Changing a nanobody against a phage head-tail connector protein

The starting design is a nanobody modelled against a phage head-tail connector protein from Bacillaceae. All structures and binding effects here are computed, and none has been tested by experiment. Residues are numbered sequentially along each chain, not by an antibody scheme.

Target: MALVEDVATIGQIDKLKYAEYLSVMVPLLLEFAEDKCNNKFDGVDENGNLEPPTGVKVFIAESIKHNLSAQGITSRSMGSVSYSYDTDLPEKIVKHLKPYKKLRW

Starting nanobody: EVQLQASGGGLVQAGGSLRLSCAASRSVSRFSMTGWYRQAPGKQRELVASIYKNGITDYPDSVKGRFAISRDNAENTVYLQMNSLKPEDTAVYYCNTLDRGYGVFWGQGTQVTVSS

Predicted starting complex, target first:
Amino acid sequence: MALVEDVATIGQIDKLKYAEYLSVMVPLLLEFAEDKCNNKFDGVDENGNLEPPTGVKVFIAESIKHNLSAQGITSRSMGSVSYSYDTDLPEKIVKHLKPYKKLRW
Amino acid sequence: EVQLQASGGGLVQAGGSLRLSCAASRSVSRFSMTGWYRQAPGKQRELVASIYKNGITDYPDSVKGRFAISRDNAENTVYLQMNSLKPEDTAVYYCNTLDRGYGVFWGQGTQVTVSS
């Protein structure tokens, strides 16, 4: 999964330990970023894989790291955990989206 | 609030094909992503196919070129076409949906068994 692997690499996130969490949270945070920016990140790489801008991938990676710390998620607790992206994010993370924001009409 | 029903599993010989179906109680065009996952005994559940709201699909290297996810918005159903099946594809297959407003929903699994 190209986008998930890119995000895991950028955030230095253990992709084996958090494989399912990443598979859920990366798409949710991508849509969050699109909504926050009033923008679409539907660009693709040469293989047709979803390739959002690097700053958006950094936002997703930092948001996942923040959420993992805040929720205390471990591999043993993953079987019964509800996934959520409604955590308020610190400005230092949200600022990565600033270059991609478009005006609303 | 989203109900998902996965079906289409069964026993197949190596090299064979199966098509799994995931019928949803809500429009599949609204989900941020719909995914197919599989879990073999004693292993983590792993994503094997995804389709995003915009129609872009993605696959891990282990199944790329053999599996294809598709979506039928009129039937509210997502499909997984599995070709060139191998014994290591034996697992319970689950579908899920990701909805920004309603969270993550999982279907019940369907067993796929690939004999050598």

The nanobody lies along the target's helical stretch from Glu20 to Asp35. Its Met33, Tyr52, Leu98 and Val104 cover a nonpolar patch formed by target Val24, Pro27 and Leu28. Its Arg45, Lys53 and Arg100 form salt bridges with target Glu20, Glu31 and Asp35, respectively, while CDR2 also reaches loops around target Met1 and Leu50.

Every change is made in the nanobody and judged against the parent, the best design so far, which stays in place until another improves on it.

What does Ser50Arg in CDR2 do?

Prediction: Affinity is much lower. The small serine only grazes target Met1, and with arginine no reliable complex emerges. There may be too little room for a long, charged side chain.

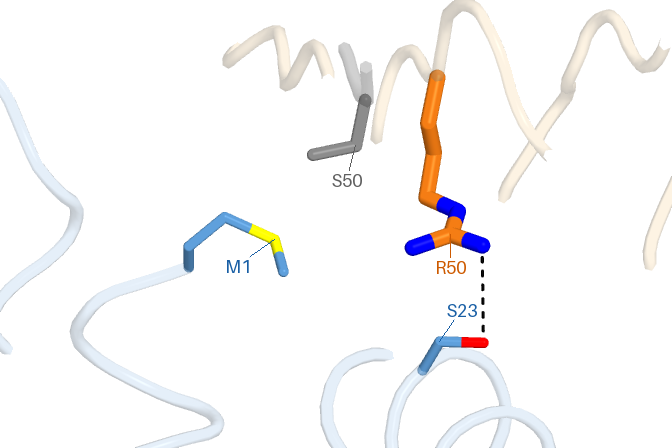
Ser50Arg near target Met1 and Ser23, with the old side chain gray, the new one orange and target residues blue. Each close-up shows one of several predicted models, with close polar atoms joined by dashes; some don't hold up in repeat predictions, and the text doesn't count them.

How does Asn96Asp, at the base of CDR3, fare?

Prediction: Affinity falls sharply. Asparagine lies at the fringe of target Val24, and the aspartate design has no dependable placement. A charge may be costly beside this nonpolar patch.

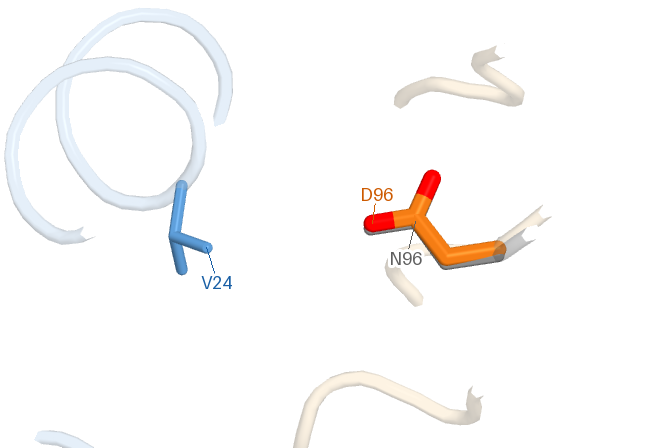
Asn96Asp beside target Val24.

What follows from Val104Pro in CDR3?

Prediction: Affinity is about the same. Proline keeps valine's contacts with target Val24 and Tyr83, so either compact side chain seems to serve. Nanobody Gly101 gains a backbone hydrogen bond to target Glu31, while Lys53 loses its salt bridge there.

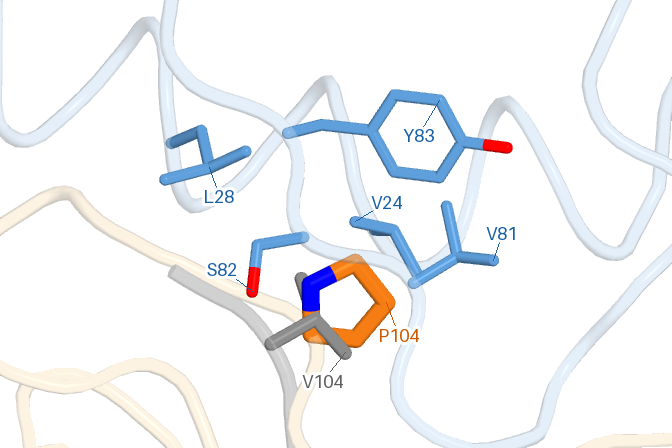
Val104Pro among target Val24, Leu28 and Tyr83.

Does Met33Gln in CDR1 matter?

Prediction: Affinity hardly moves. Glutamine, similar in length, rests against target Pro27 as methionine does, although nanobody Arg100 loses touch with target Tyr85.

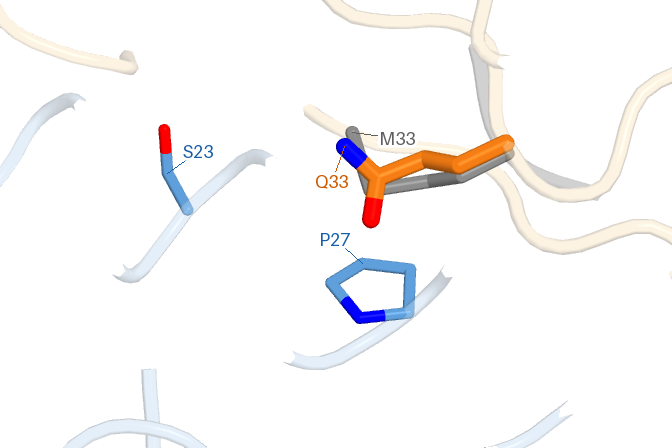
Met33Gln near target Ser23 and Pro27.

What about Asp58Gln in CDR2?

Prediction: Affinity is higher, and this design becomes the parent. Aspartate touches target Met1 and hydrogen-bonds to the backbone of Ala2. Glutamine keeps Met1, adds Asn49 and Leu50, and bonds instead to the backbone of Gly48 and Leu50. Its longer, neutral side chain probably suits this loop, since an amide can donate hydrogen bonds.

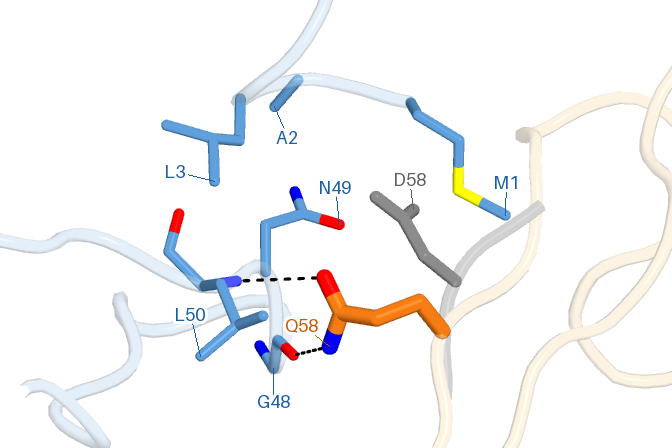
Asp58Gln between target Met1 and the Gly48 to Leu50 loop.

How do Tyr52Arg and Ile56Thr in CDR2 combine with Gly103Asn in CDR3?

Prediction: Affinity is far lower, with no convincing bound arrangement. In the parent, Tyr52 meets target Pro27 and Leu50, Ile56 meets Asp42 and Leu50, and Gly103 brushes Tyr83. Losing nonpolar cover over Leu50 may hurt, but no single change can be blamed.

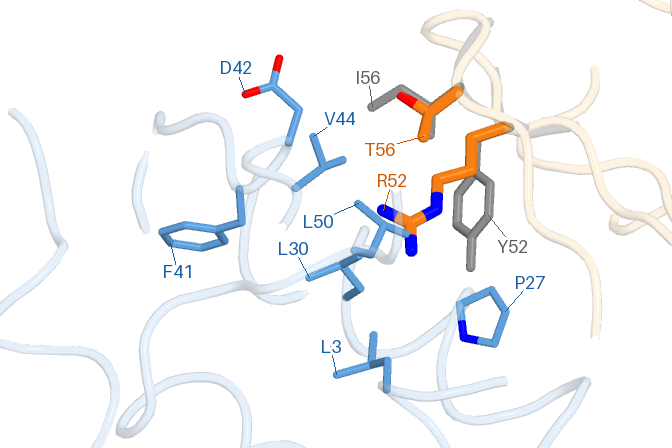
Tyr52Arg and Ile56Thr, laid onto the parent's pose, near target Pro27, Asp42 and Leu50.

What happens with Gln58Asn in CDR2 plus Leu98Met and Gly103Ala in CDR3?

Prediction: Affinity drops steeply, and the placement becomes uncertain. Asparagine shortens the side chain reaching the target's Leu50 loop, methionine replaces a branched contact with Val24, Pro27 and Leu28, and alanine adds bulk near Tyr83. Their effects cannot be separated.

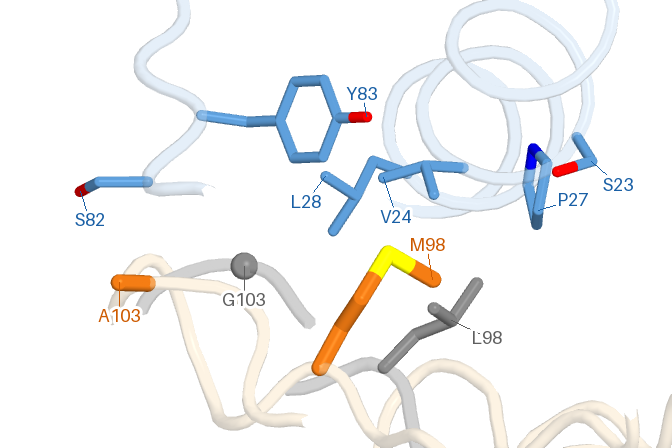
Leu98Met and Gly103Ala near target Val24, Pro27, Leu28 and Tyr83.

What is the effect of Lys53Tyr in CDR2?

Prediction: Affinity is much lower. A salt bridge to target Glu31 gives way to a hydrogen bond with Glu34. Nanobody Arg100 also loses contact with Glu31, and Gln58 its bond to Gly48. In this parent, tyrosine apparently does not make up for those losses.

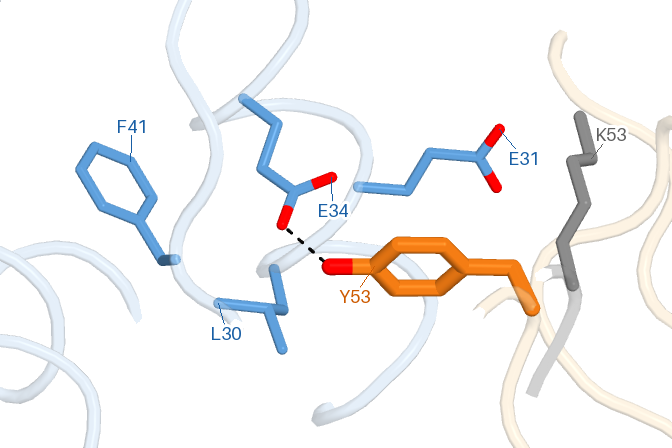
Lys53Tyr near target Leu30, Glu31 and Glu34.

And Tyr52Val, also in CDR2?

Prediction: The design has far lower affinity. Tyrosine spans target Pro27 and Leu50, whereas valine scarcely reaches Pro27, and nanobody Gln58 loses its bonds to the target loop. The large ring probably helps seat CDR2.

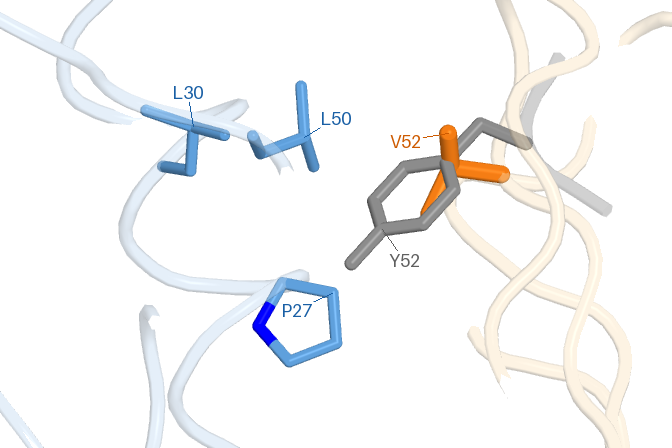
Tyr52Val near target Pro27, Leu30 and Leu50.

What comes of Tyr102Phe in CDR3?

Prediction: Affinity is essentially unchanged. Tyrosine only skims target Ser82 and Tyr83, and phenylalanine makes no lasting contact, so the hydroxyl seems dispensable.

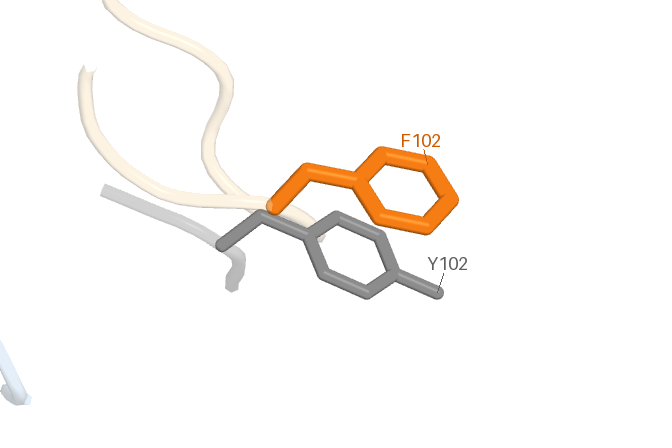
Tyr102Phe, with no target residue close enough to draw.

How does Asn54Gly in CDR2 compare?

Prediction: Affinity is far below the parent's. A faint contact with target Asp42 disappears, as does nanobody Gln58's bond to Leu50. These losses hardly explain so large an effect, though glycine may loosen the loop.

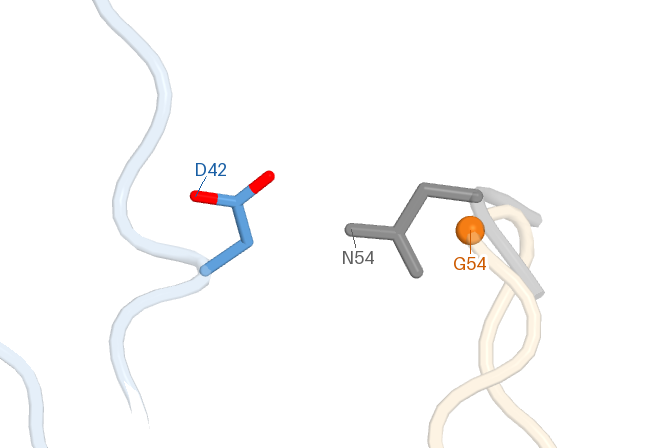
Asn54Gly near target Asp42.

What does Ser32Asp in CDR1 bring?

Prediction: Much lower affinity results, and no trustworthy complex forms in the model. Serine hydrogen-bonds to target Glu31, whose negative charge would likely repel aspartate.

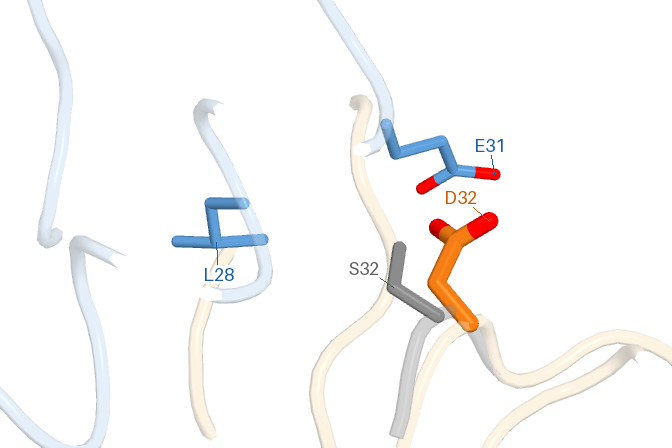
Ser32Asp, laid onto the parent's pose, beside target Leu28 and Glu31.

What if Met33Tyr in CDR1 joins Asp99His and Arg100Tyr in CDR3?

Prediction: Affinity is lower. Tyr33 still meets target Pro27, and His99 remains peripheral. Tyr100 lies against target Glu31, Phe32, Asp35 and Tyr85, but arginine's salt bridge to Asp35 is gone, as is Lys53's to Glu31. Lost charge pairing is a plausible cause, though the changes are tested only together.

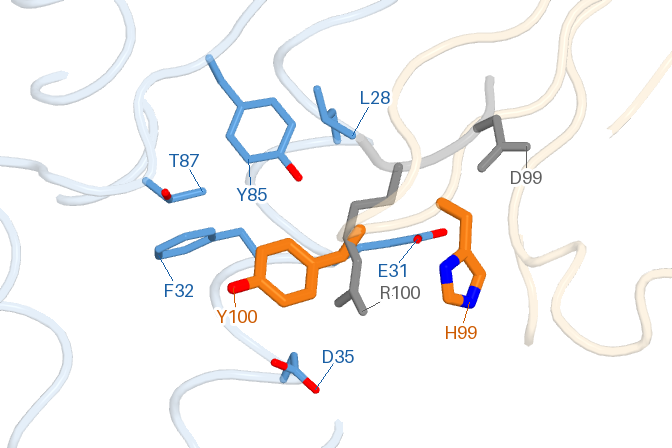
Arg100Tyr and Asp99His near target Leu28, Glu31, Phe32, Asp35 and Tyr85.

Where do Gln58Asp in CDR2 and Asp99Glu and Tyr102Lys in CDR3 lead?

Prediction: They lower affinity. Asp58 holds only target Met1 and gives up the Leu50 loop, while Glu99 barely reaches Leu28 and Lys102 makes no stable contact. This fits the earlier preference for glutamine at 58, although the other changes may contribute.

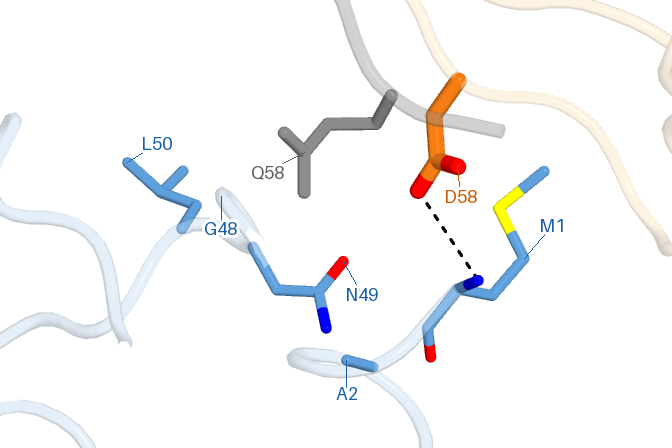
Gln58Asp between target Met1 and the Gly48 to Leu50 loop.

What does Ser50Asp in CDR2 do?

Prediction: Affinity is much lower. Serine's light touch on target Met1 gives way to an unreliable complex. Since both charges fare badly, this site probably prefers a small, neutral residue.

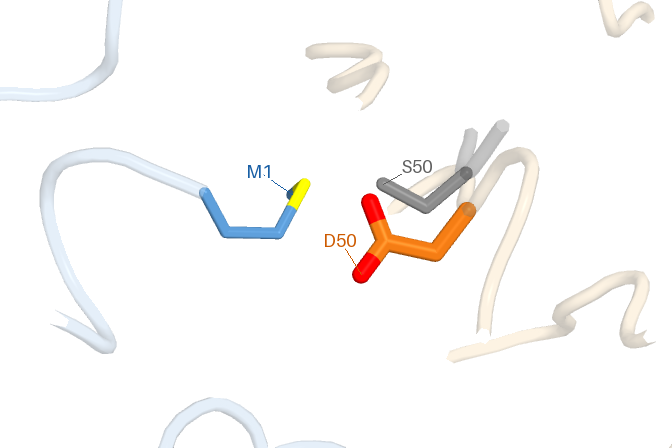
Ser50Asp near target Met1.

How does Ile56Phe in CDR2 fare?

Prediction: Affinity rises, making this the new parent. Phenylalanine keeps isoleucine's contacts with target Asp42 and Leu50 and adds Val44. Nanobody Met33, Tyr52 and Arg100 gain contacts with target Val24, Leu30 and Leu28, respectively. Broader nonpolar packing seems to outweigh the loss of Gln58's hydrogen bonds to the loop.

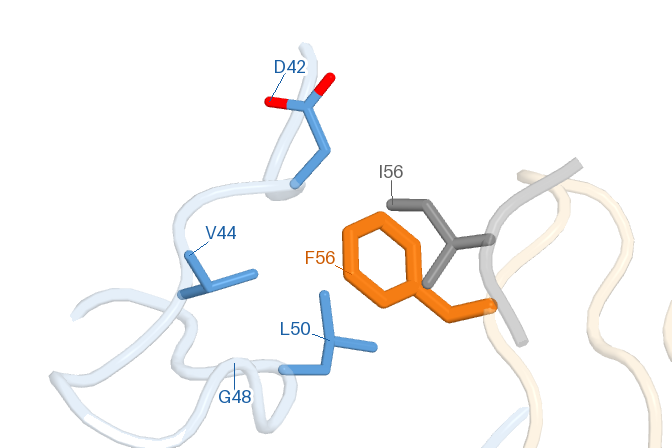
Ile56Phe near target Asp42, Val44 and Leu50.

What follows from Lys53Tyr in CDR2 with Leu98Ile and Asp99Glu in CDR3?

Prediction: Affinity is higher, and all three changes carry forward. Tyr53 gives up lysine's salt bridge but lies against target Leu30, Glu31 and Glu34, hydrogen-bonding to Glu34 and the Glu31 backbone. Ile98 keeps target Val24 and Leu28 and adds Tyr85, while position 99 stays clear of the target. Lys53Tyr alone fared badly in an earlier parent, so its value may depend on Phe56 or the accompanying changes. None can be credited individually.

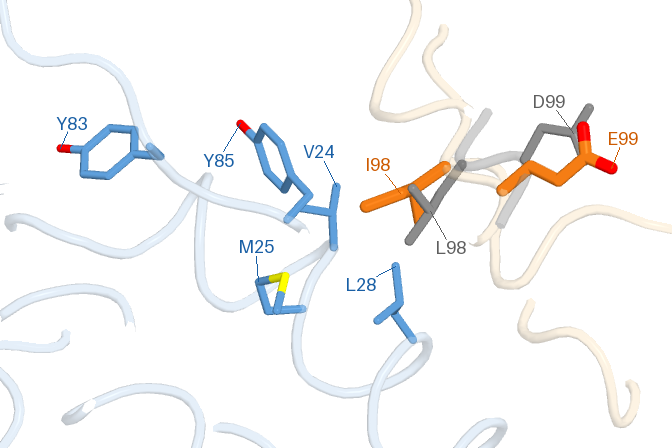
Leu98Ile and Asp99Glu near target Val24, Leu28 and Tyr85.

What about Asn96Val at the base of CDR3?

Prediction: Affinity is far lower. The slight contact with target Val24 vanishes, and nanobody Ile98 and Val104 both lose target Tyr85. Since aspartate also fares badly, charge cannot be the whole explanation, and asparagine may support the shape of CDR3.

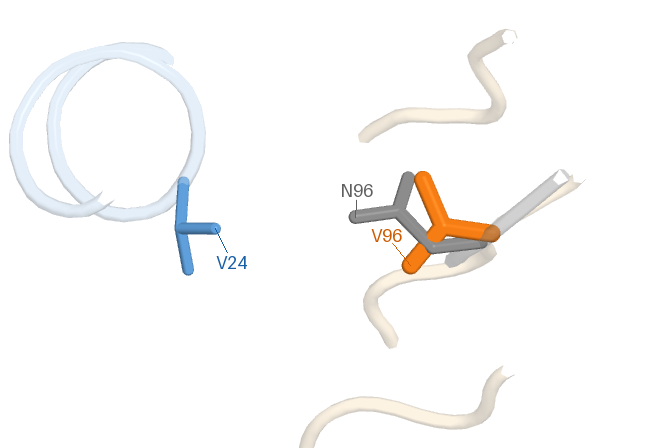
Asn96Val near target Val24.

The best design overall carries Lys53Tyr, Ile56Phe, Asp58Gln, Leu98Ile and Asp99Glu. Its predicted affinity is much higher than the starting design's, and its interface is modelled with confidence.

Final nanobody: EVQLQASGGGLVQAGGSLRLSCAASRSVSRFSMTGWYRQAPGKQRELVASIYYNGFTQYPDSVKGRFAISRDNAENTVYLQMNSLKPEDTAVYYCNTIERGYGVFWGQGTQVTVSS

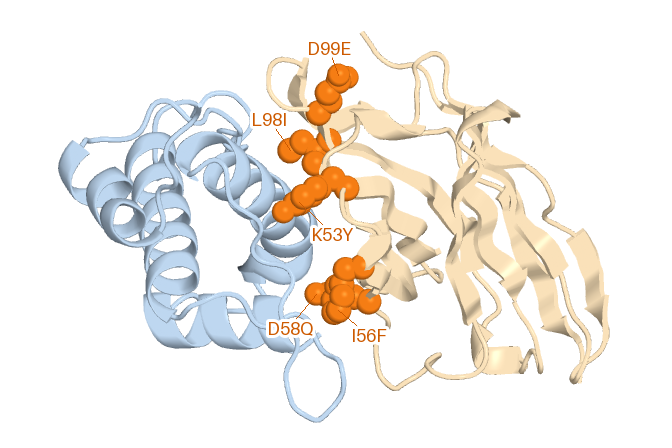
The final complex, with the target pale blue, the nanobody pale orange and the side chains that differ from the start as orange spheres.

The predictions favor a binder that covers target Val24, Pro27, Leu28 and Tyr85 with mostly nonpolar side chains, here Met33, Ile98 and Val104, with glutamine tolerated at 33 and proline at 104. They favor aromatic rings at nanobody positions 52 and 56 against target Leu50. Glutamine is preferred to aspartate at 58, although it ends up touching only target Met1.

Along the target's acidic edge, the favored design pairs Arg45 with Glu20, Ser32 with Glu31 and Arg100 with Asp35. Its Tyr53 against target Glu31 and Glu34 is supported only in the final combination. The predictions argue against a charge at nanobody position 50, an acid at 32, a small residue at 52, and the replacements tried for Asn54 and Asn96, which appear to matter despite scarcely meeting the target.